User: A tryptophan sits among the aliphatic and acidic side chains of a site on my target, an IrrE N-terminal-like domain-containing protein from Bacteroidota. How does my 94-residue minibinder meet it?

Target: MKYSQNILNCIVNFLNSINIKIVEEKLPNNTFLPGISIKGNIILMDPEKLKYPGDLLHEAGHIAVTEEKIRPFIGTDKIGSNWPTDGDEIAAILWSYAASHHLNLNLEVVFHPNGYKNDSKWLIAQFSNKNYLGLPLLEWMSLCDKDEFPKMKKWLR

Starting binder: MIVQLKTEGKTAVQVAKEFKKKFKLDDILMFMVFLFIQRARNSGKKSMKKKLKGKDKDGKEIEAYVFYDKKNDAVLIADADDKEEFDKLVKKLQ

Predicted structure:
């Protein structure tokens, strides 16, 4: 077993509960994140190829901060080359931190060294010191109030 | 201004912090540079370029043109004043 099944189940149950569907499917070896692909509000997950359950929260962050009208085009050529914007990327990262906090997960689950190399510790330190880069974006998207963050008031933009 | 840094042996945040100092970037724009470097290093591409919009440390709006060259393990950044030289160098490196 290459990852904690309890952590995976926790993440999957949460995402389904906020209408980000997890669908098991065989995936090729060349996906951007091991064992994960996204299409609209669906995360396709290959349990045999998945290495890092926290990557589900990272991809969910991208779905969550994408405008509702554009969201169905995620994973298609209709989404355009400007997706995600730089702001959306920052917002998705902060969203995944809020989700980790909500689920009481160690931050290394999402911000793991394989994804961020030696920068993972710096990123974890930013959030641990309450340096919430991108908080005005999540507030602008109506996902939280800045004074209540990391408590979210809604999970999908 | 135009600056090129070799990135061998440095984390993406170390490189981004050097650019923050040289271009006097605010923390958000430095974070965008950091994310660009992370994405470029993790991609399968020989190079990657991007235009970033943000602010300097005094709140003045600035544009940063960034380029990652995987072969030379280097990052090139220019502001708007040197956009033409940036484009020339990128074309040569691609």
């Amino acid at each position: 077993m290459k990852y904690s099944q309890n952590i995976l189940n926790c993440i999957v149950n949460f995402l389904n509960s906020i209408n980000i569907k997890i669908v098991e499917e065989k995936l090729p070896n060349n996906t951007f994140l091991p064992g994960i692909s996204i299409k609209g509000n669906i995360i396709l997950m290959d349990p045999e190829k998945l290495k890092y359950p926290g990557d589900l929260l990272h991809e969910a962050g991208h779905i969550a901060v994408t405008e509702e009208k554009i969201r169905p085009f995620i994973g298609t050529d209709k989404i355009g080359s400007n997706w995600p914007t730089d702001g959306d990327e920052i917002a998705a990262i902060l969203w995944s931190y809020a989700a980790s906090h909500h689920l009481n997960l160690n931050l290394e689950v999402v911000f793991h060294p394989n994804g961020y190399k030696n920068d993972s510790k710096w990123l974890i330190a930013q959030f641990s010191n309450k340096n919430y880069l991108g908080l005005p974006l999540l507030e602008w998207m109506s996902l939280c109030d800045k004074d209540e963050f990391p408590k979210m008031k809604k999970w999908l933009r | 201004m135009i600056v090129q840094l070799k990135t061998e042996g440095k984390t993406a945040v170390q490189v981004a912090k050097e650019f923050k100092k040289k271009f006097k970037l605010d923390d958000i724009l430095m974070f965008m540079v950091f994310l660009f470097i992370q994405r470029a290093r993790n991609s399968g591409k020989k190079s990657m370029k991007k235009k970033l919009k943000g602010k300097d440390k005094d709140g003045k709006e600035i544009e940063a043109y960034v380029f990652y060259d995987k072969k030379n393990d280097a990052v090139l950044i220019a502001d708007a004043d040197d956009k033409e030289e940036f484009d020339k160098l990128v074309k040569k490196l691609q």

Expert: All structures here are computed, as is every verdict on whether a change helps, harms or preserves binding; nothing is measured. The target's Trp122 meets Val13 from binder helix 1 and Met30, Phe31 and Phe34 from helix 2. Nearby, the target's Asp119 takes hydrogen bonds from binder residues 11 to 13 and Gln38. Each round alters the best design so far, called the template.

User: What does Arg41 to Trp do, in helix 2?

Expert: It is predicted to be beneficial, and this variant becomes the template. Arg41 has no stable target contact, while the tryptophan grazes the target's Lys117, and binder Gln38 stops packing against target Asp119. These contacts do not explain the gain.

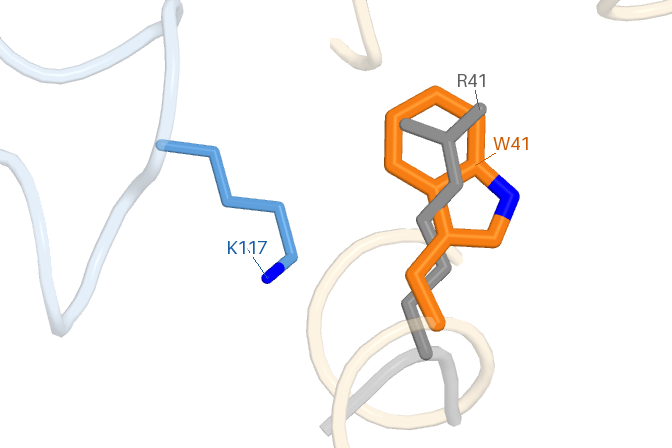
Arg41 to Trp, with the old side chain gray, the new one orange and the target's Lys117 blue. Here and below, any dashes link polar atoms that lie close in one sampled model; the text counts only contacts that most of the models share.

User: And Phe34 to Asn, in the same helix?

Expert: This is expected to be a much weaker binder. Phe34 lies against the target's Asp119 and Trp122, and with asparagine no reliable complex is predicted. A small polar amide probably cannot replace the ring's broad packing surface.

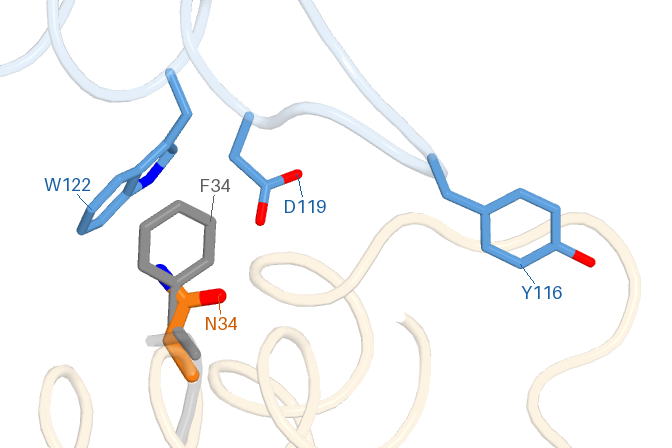
Phe34 to Asn, with target Tyr116, Asp119 and Trp122.

User: What about its neighbor, Leu35 to Met?

Expert: The change is predicted to be neutral, so leucine stays. Leu35 touches the target's Ile93, whereas methionine reaches Glu89 and Ile90. One patch of packing seems to substitute for another.

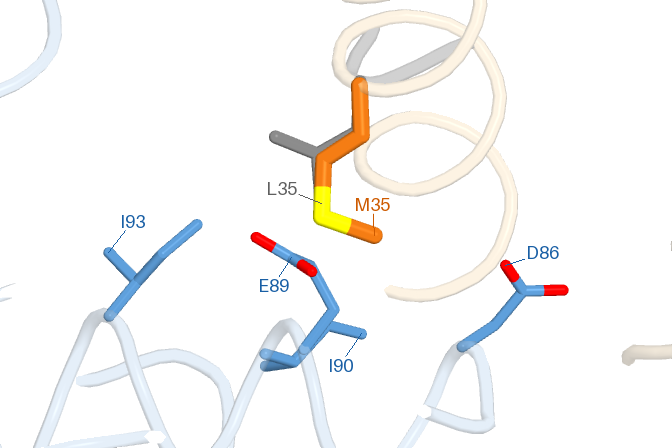
Leu35 to Met, with target Glu89, Ile90 and Ile93.

User: Suppose helix 2 takes both Ile28 to Phe and Phe31 to Gly?

Expert: That design is far less likely to bind, by the model. In the template, Ile28 rests on the target's Leu133, and Phe31 nestles among its Ile90, Trp122, Leu123 and Leu133. The variant cannot be placed with confidence. Glycine removes the ring and tends to loosen helices, a plausible cause, though this round does not separate the changes.

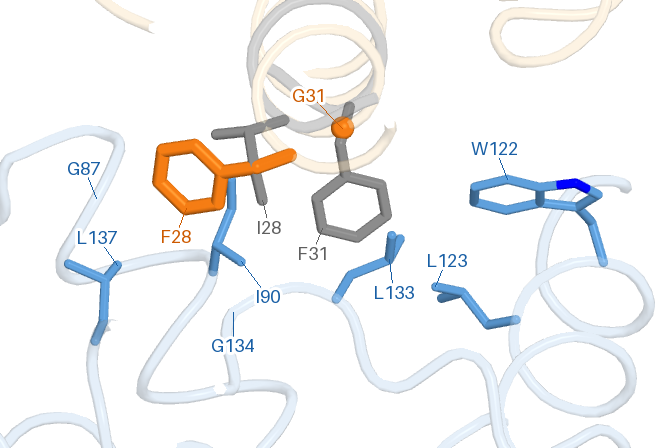
Ile28 to Phe and Phe31 to Gly, with target Ile90, Trp122, Leu123 and Leu133.

User: How do Val13 to Lys in helix 1 and Val90 to Ala in helix 3 fare?

Expert: Together they are predicted to be strongly deleterious, leaving no dependable binding geometry. Val13 packs against the target's Asp119 and Trp122, while binder Val90 has no lasting target contact. Lysine may fit poorly despite the nearby acid, or alanine may weaken the binder's fold.

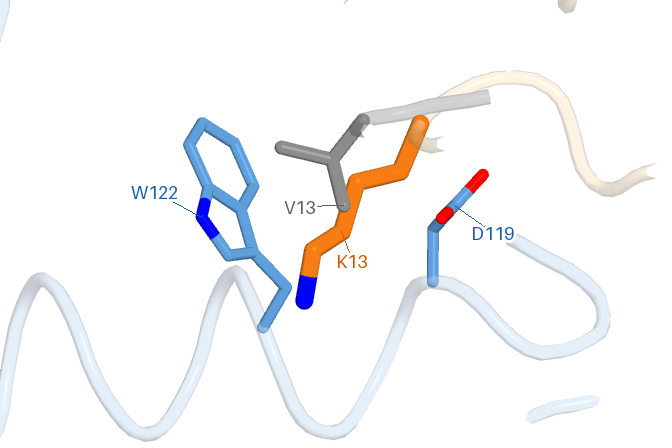
Val13 to Lys, with target Asp119 and Trp122.

User: What happens with Phe31 to Asp?

Expert: A much weaker binder is expected, with no convincing docked arrangement. The ring normally occupies the hydrophobic patch around the target's Leu123. Aspartate would lose that packing and bring a charge that is costly to bury.

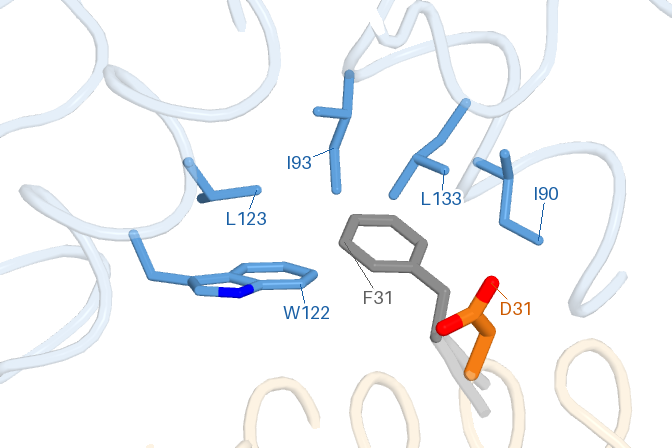
Phe31 to Asp, with target Ile90, Trp122, Leu123 and Leu133.

User: And Ala12 to Asn, in helix 1, with Leu35 to Val?

Expert: By the model, this variant is much less likely to bind. Residue 12 keeps its backbone hydrogen bond to target Asp119, and residue 35 shifts from target Ile93 to Glu89. Binder Gln38 loses its hydrogen bonds to target Tyr116 and Asp119, and binder Met32 leaves target Asp86. New contacts, including a salt bridge from binder Arg39 to Asp86, apparently fail to compensate. Either change could be responsible.

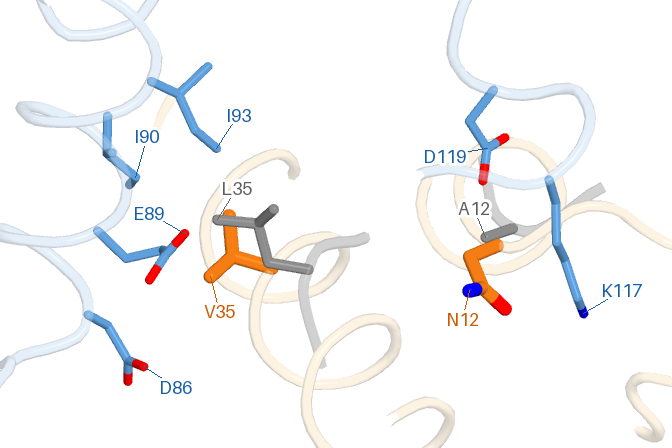
Ala12 to Asn and Leu35 to Val, with target Glu89, Ile93 and Asp119.

User: What does Phe34 to Val give?

Expert: It is expected to be a weaker binder. Valine only brushes the target's Asp119 and loses the ring's contact with Trp122, suggesting that this position needs reach as well as hydrophobicity.

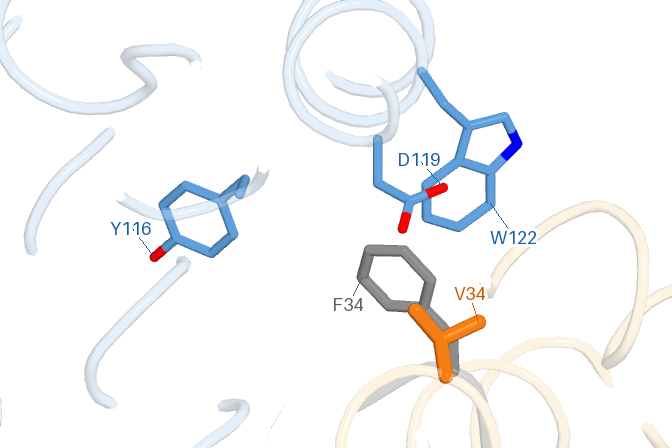
Phe34 to Val, with target Tyr116, Asp119 and Trp122.

User: How about Ala12 to Tyr with Val13 to Met?

Expert: The pair is predicted to be highly deleterious, and the binder's placement becomes uncertain. Both original residues donate backbone hydrogen bonds to the target's Asp119. Larger side chains may keep the start of helix 1 from approaching that carboxylate.

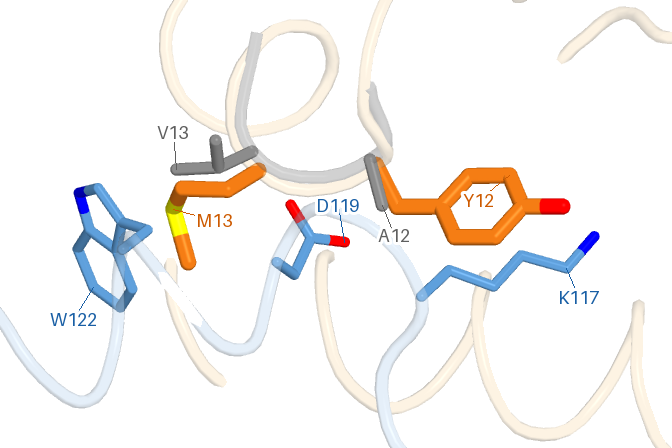
Ala12 to Tyr and Val13 to Met, with target Lys117, Asp119 and Trp122.

User: And Ala12 to His with Phe34 to Ile?

Expert: The model makes this one far less likely to bind and offers no trustworthy complex. Histidine might crowd the backbone bond to the target's Asp119, while isoleucine lacks the flat face that Phe34 presents near its Trp122. Their separate shares are unknown.

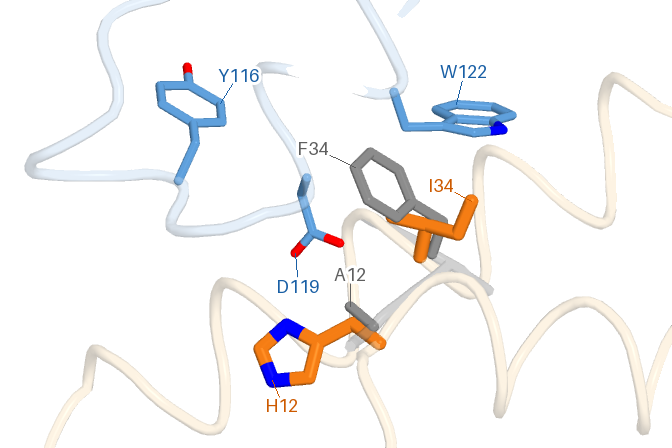
Ala12 to His and Phe34 to Ile, with target Tyr116, Asp119 and Trp122.

User: What comes of Ile28 to Pro?

Expert: It is predicted to be deleterious. Packing against the target's Leu133 gives way to a glancing contact with Ile90, although binder Trp41 settles against target Lys117. The lost hydrophobic contact may be the cost, and proline could also distort helix 2.

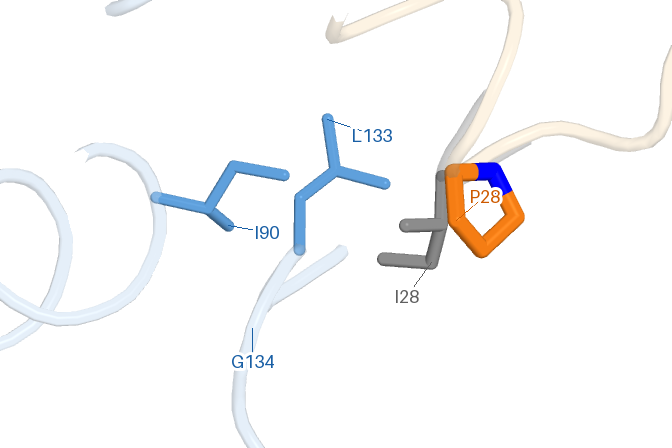
Ile28 to Pro, with target Ile90, Leu133 and Gly134.

User: What about Lys17 to Leu, in helix 1, with Phe31 to Ile?

Expert: The result is expected to be a far weaker binder. Residue 17 skims the target's Trp122 either way. Ile31 keeps target Ile90 and Leu133 but loses Trp122 and Leu123, and binder Ile28, Phe34 and Leu35 each lose packing too. An underfilled patch is a likely explanation, though Leu17 may contribute.

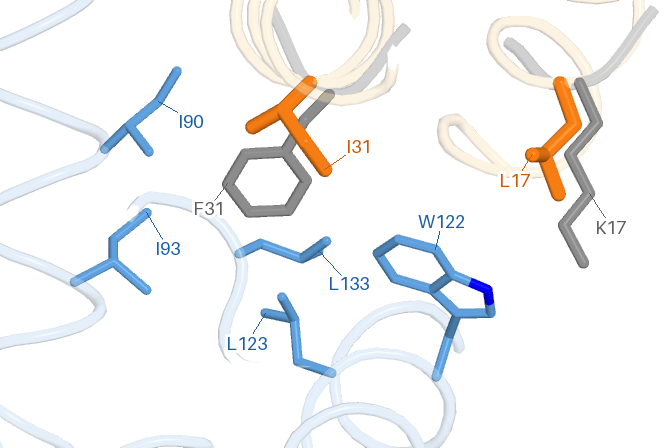
Lys17 to Leu and Phe31 to Ile, with target Ile90, Trp122, Leu123 and Leu133.

User: And Ala12 to Leu alone?

Expert: It is much less likely to bind, by the model, with no well-defined complex. Alanine engages the target's Asp119 through its backbone, so the trouble is probably bulk. That fits the rounds containing asparagine, tyrosine and histidine here.

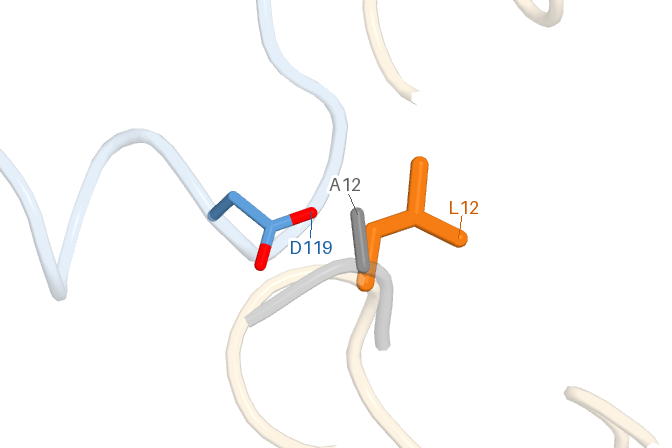
Ala12 to Leu, with target Asp119.

User: What follows from Phe31 to Tyr with Tyr68 to Val, in strand 3?

Expert: This is expected to be a stronger binder, and both changes join Trp41 in the template. Tyr31 keeps the ring's contacts with the target's Ile90, Trp122, Leu123 and Leu133, though binder Ile28 slips off Leu133. Residue 68 has no persistent target contact before or after. Tyrosine appears to suit the patch, but the contacts reveal neither why the pair helps nor which change matters.

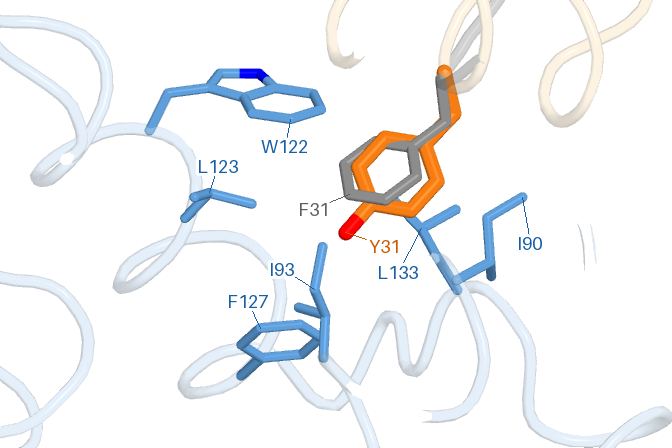
Phe31 to Tyr, with target Ile90, Trp122, Leu123, Phe127 and Leu133.

User: How does Gln38 to Asn, in helix 2, compare?

Expert: It is predicted to be neutral, and the template keeps glutamine. Gln38 packs against the target's Tyr116 and hydrogen-bonds to its backbone and to Asp119. The shorter asparagine only grazes those residues and Gly115. Perhaps the bonds yield little net benefit because water competes for them.

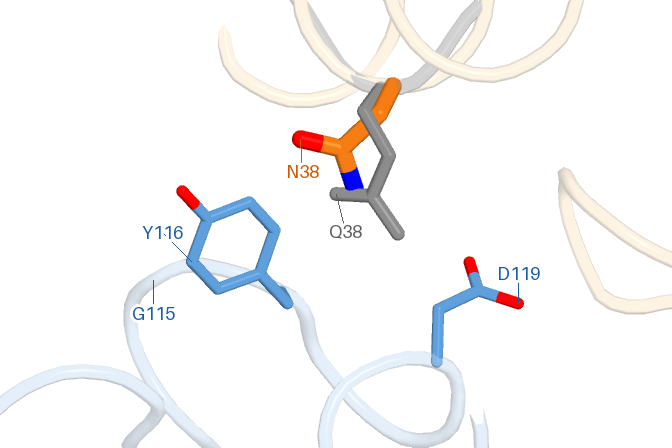
Gln38 to Asn, with target Gly115, Tyr116 and Asp119.

User: And Gln38 to Asn combined with Val13 to Lys?

Expert: That combination is predicted to be severely deleterious, with no credible bound structure. Since Asn38 alone is tolerated, suspicion falls on Lys13, which replaces compact hydrophobic packing against the target's Trp122 with a long, charged chain. The earlier round with Lys13 agrees.

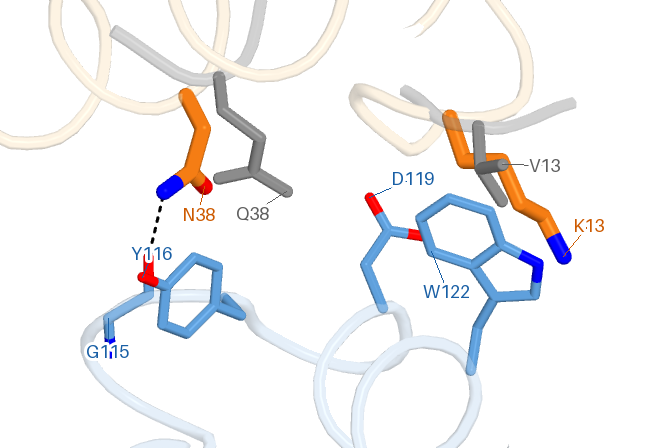
Gln38 to Asn and Val13 to Lys, with target Gly115, Tyr116, Asp119 and Trp122.

User: What about Gln38 to Asn with Trp41 to Arg?

Expert: This design is more likely to bind, by the model, and becomes the template. Asn38 trades glutamine's contacts with the target's Tyr116 and Asp119 for a hydrogen bond to the Gly115 backbone. Neither residue at binder position 41 holds a steady contact here. Asn38 alone is neutral and tryptophan is favored in the first round, so these preferences seem to depend on the surrounding sequence.

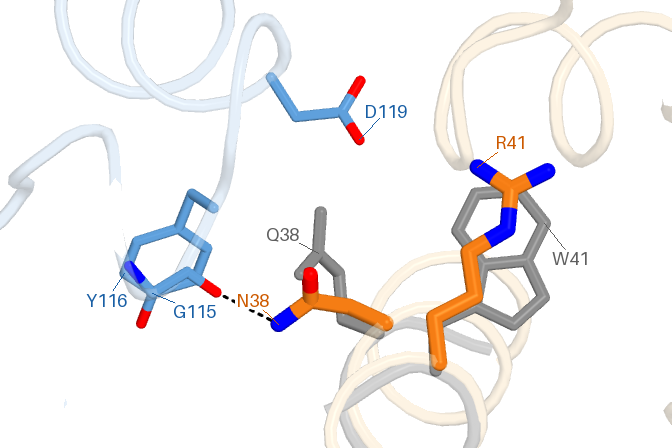
Gln38 to Asn and Trp41 to Arg, with target Gly115, Tyr116 and Asp119.

User: And Tyr31 to Ile?

Expert: It is expected to be a much weaker binder, so tyrosine stays. Isoleucine retains the target's Ile90 and Leu133 but misses Trp122 and Leu123. This single change supports the idea that spanning the patch takes an aromatic ring.

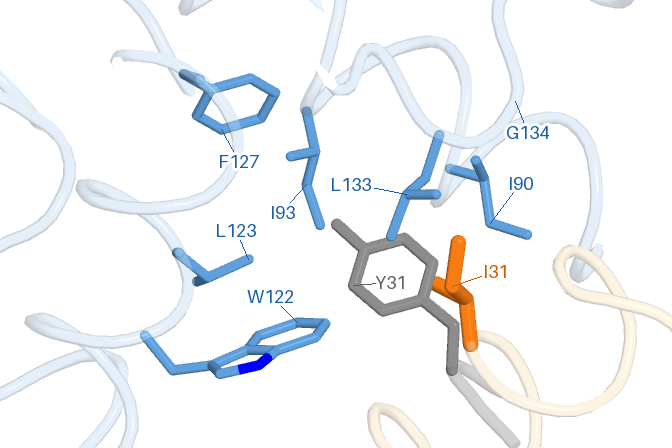
Tyr31 to Ile, with target Ile90, Trp122, Leu123 and Leu133.

User: Which design comes out best overall?

Expert: The one that differs from the start by Phe31 to Tyr, Gln38 to Asn and Tyr68 to Val. It is expected to be a far stronger binder than the start, and its interface is confidently predicted.

Final binder: MIVQLKTEGKTAVQVAKEFKKKFKLDDILMYMVFLFINRARNSGKKSMKKKLKGKDKDGKEIEAYVFVDKKNDAVLIADADDKEEFDKLVKKLQ

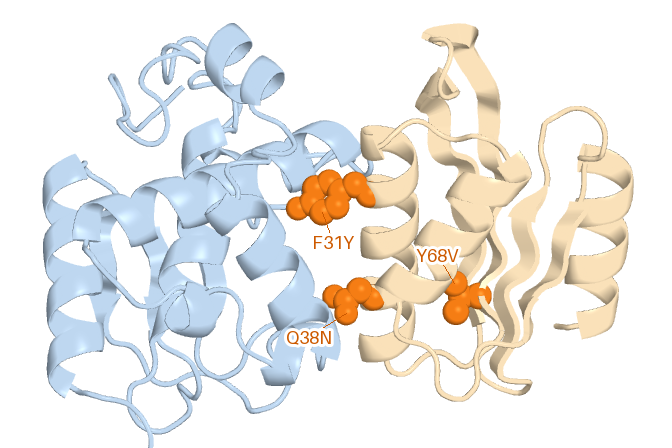
The whole final complex, with the target pale blue, the binder pale orange and side chains that differ from the start as orange spheres.

User: So what does this target want from a binder?

Expert: The predictions favor an aromatic center: tyrosine or phenylalanine at binder position 31, spanning the target's Ile90, Trp122, Leu123 and Leu133, and phenylalanine at 34 against Trp122. They also favor a small Ala12 and a compact, hydrophobic Val13, whose backbones meet the target's Asp119.

Around that center, they prefer isoleucine to proline at binder position 28 and accept leucine or methionine at 35. In the best design, binder Asn38 and Asn42 hydrogen-bond to the target's Gly115 backbone, with arginine back at 41. Binder Lys50 forms a salt bridge with target Asp86, though neither it nor Asn42 is varied. The predictions argue against bulk at 12, lysine at 13, and smaller, nonaromatic side chains at 31 or 34, even hydrophobic ones.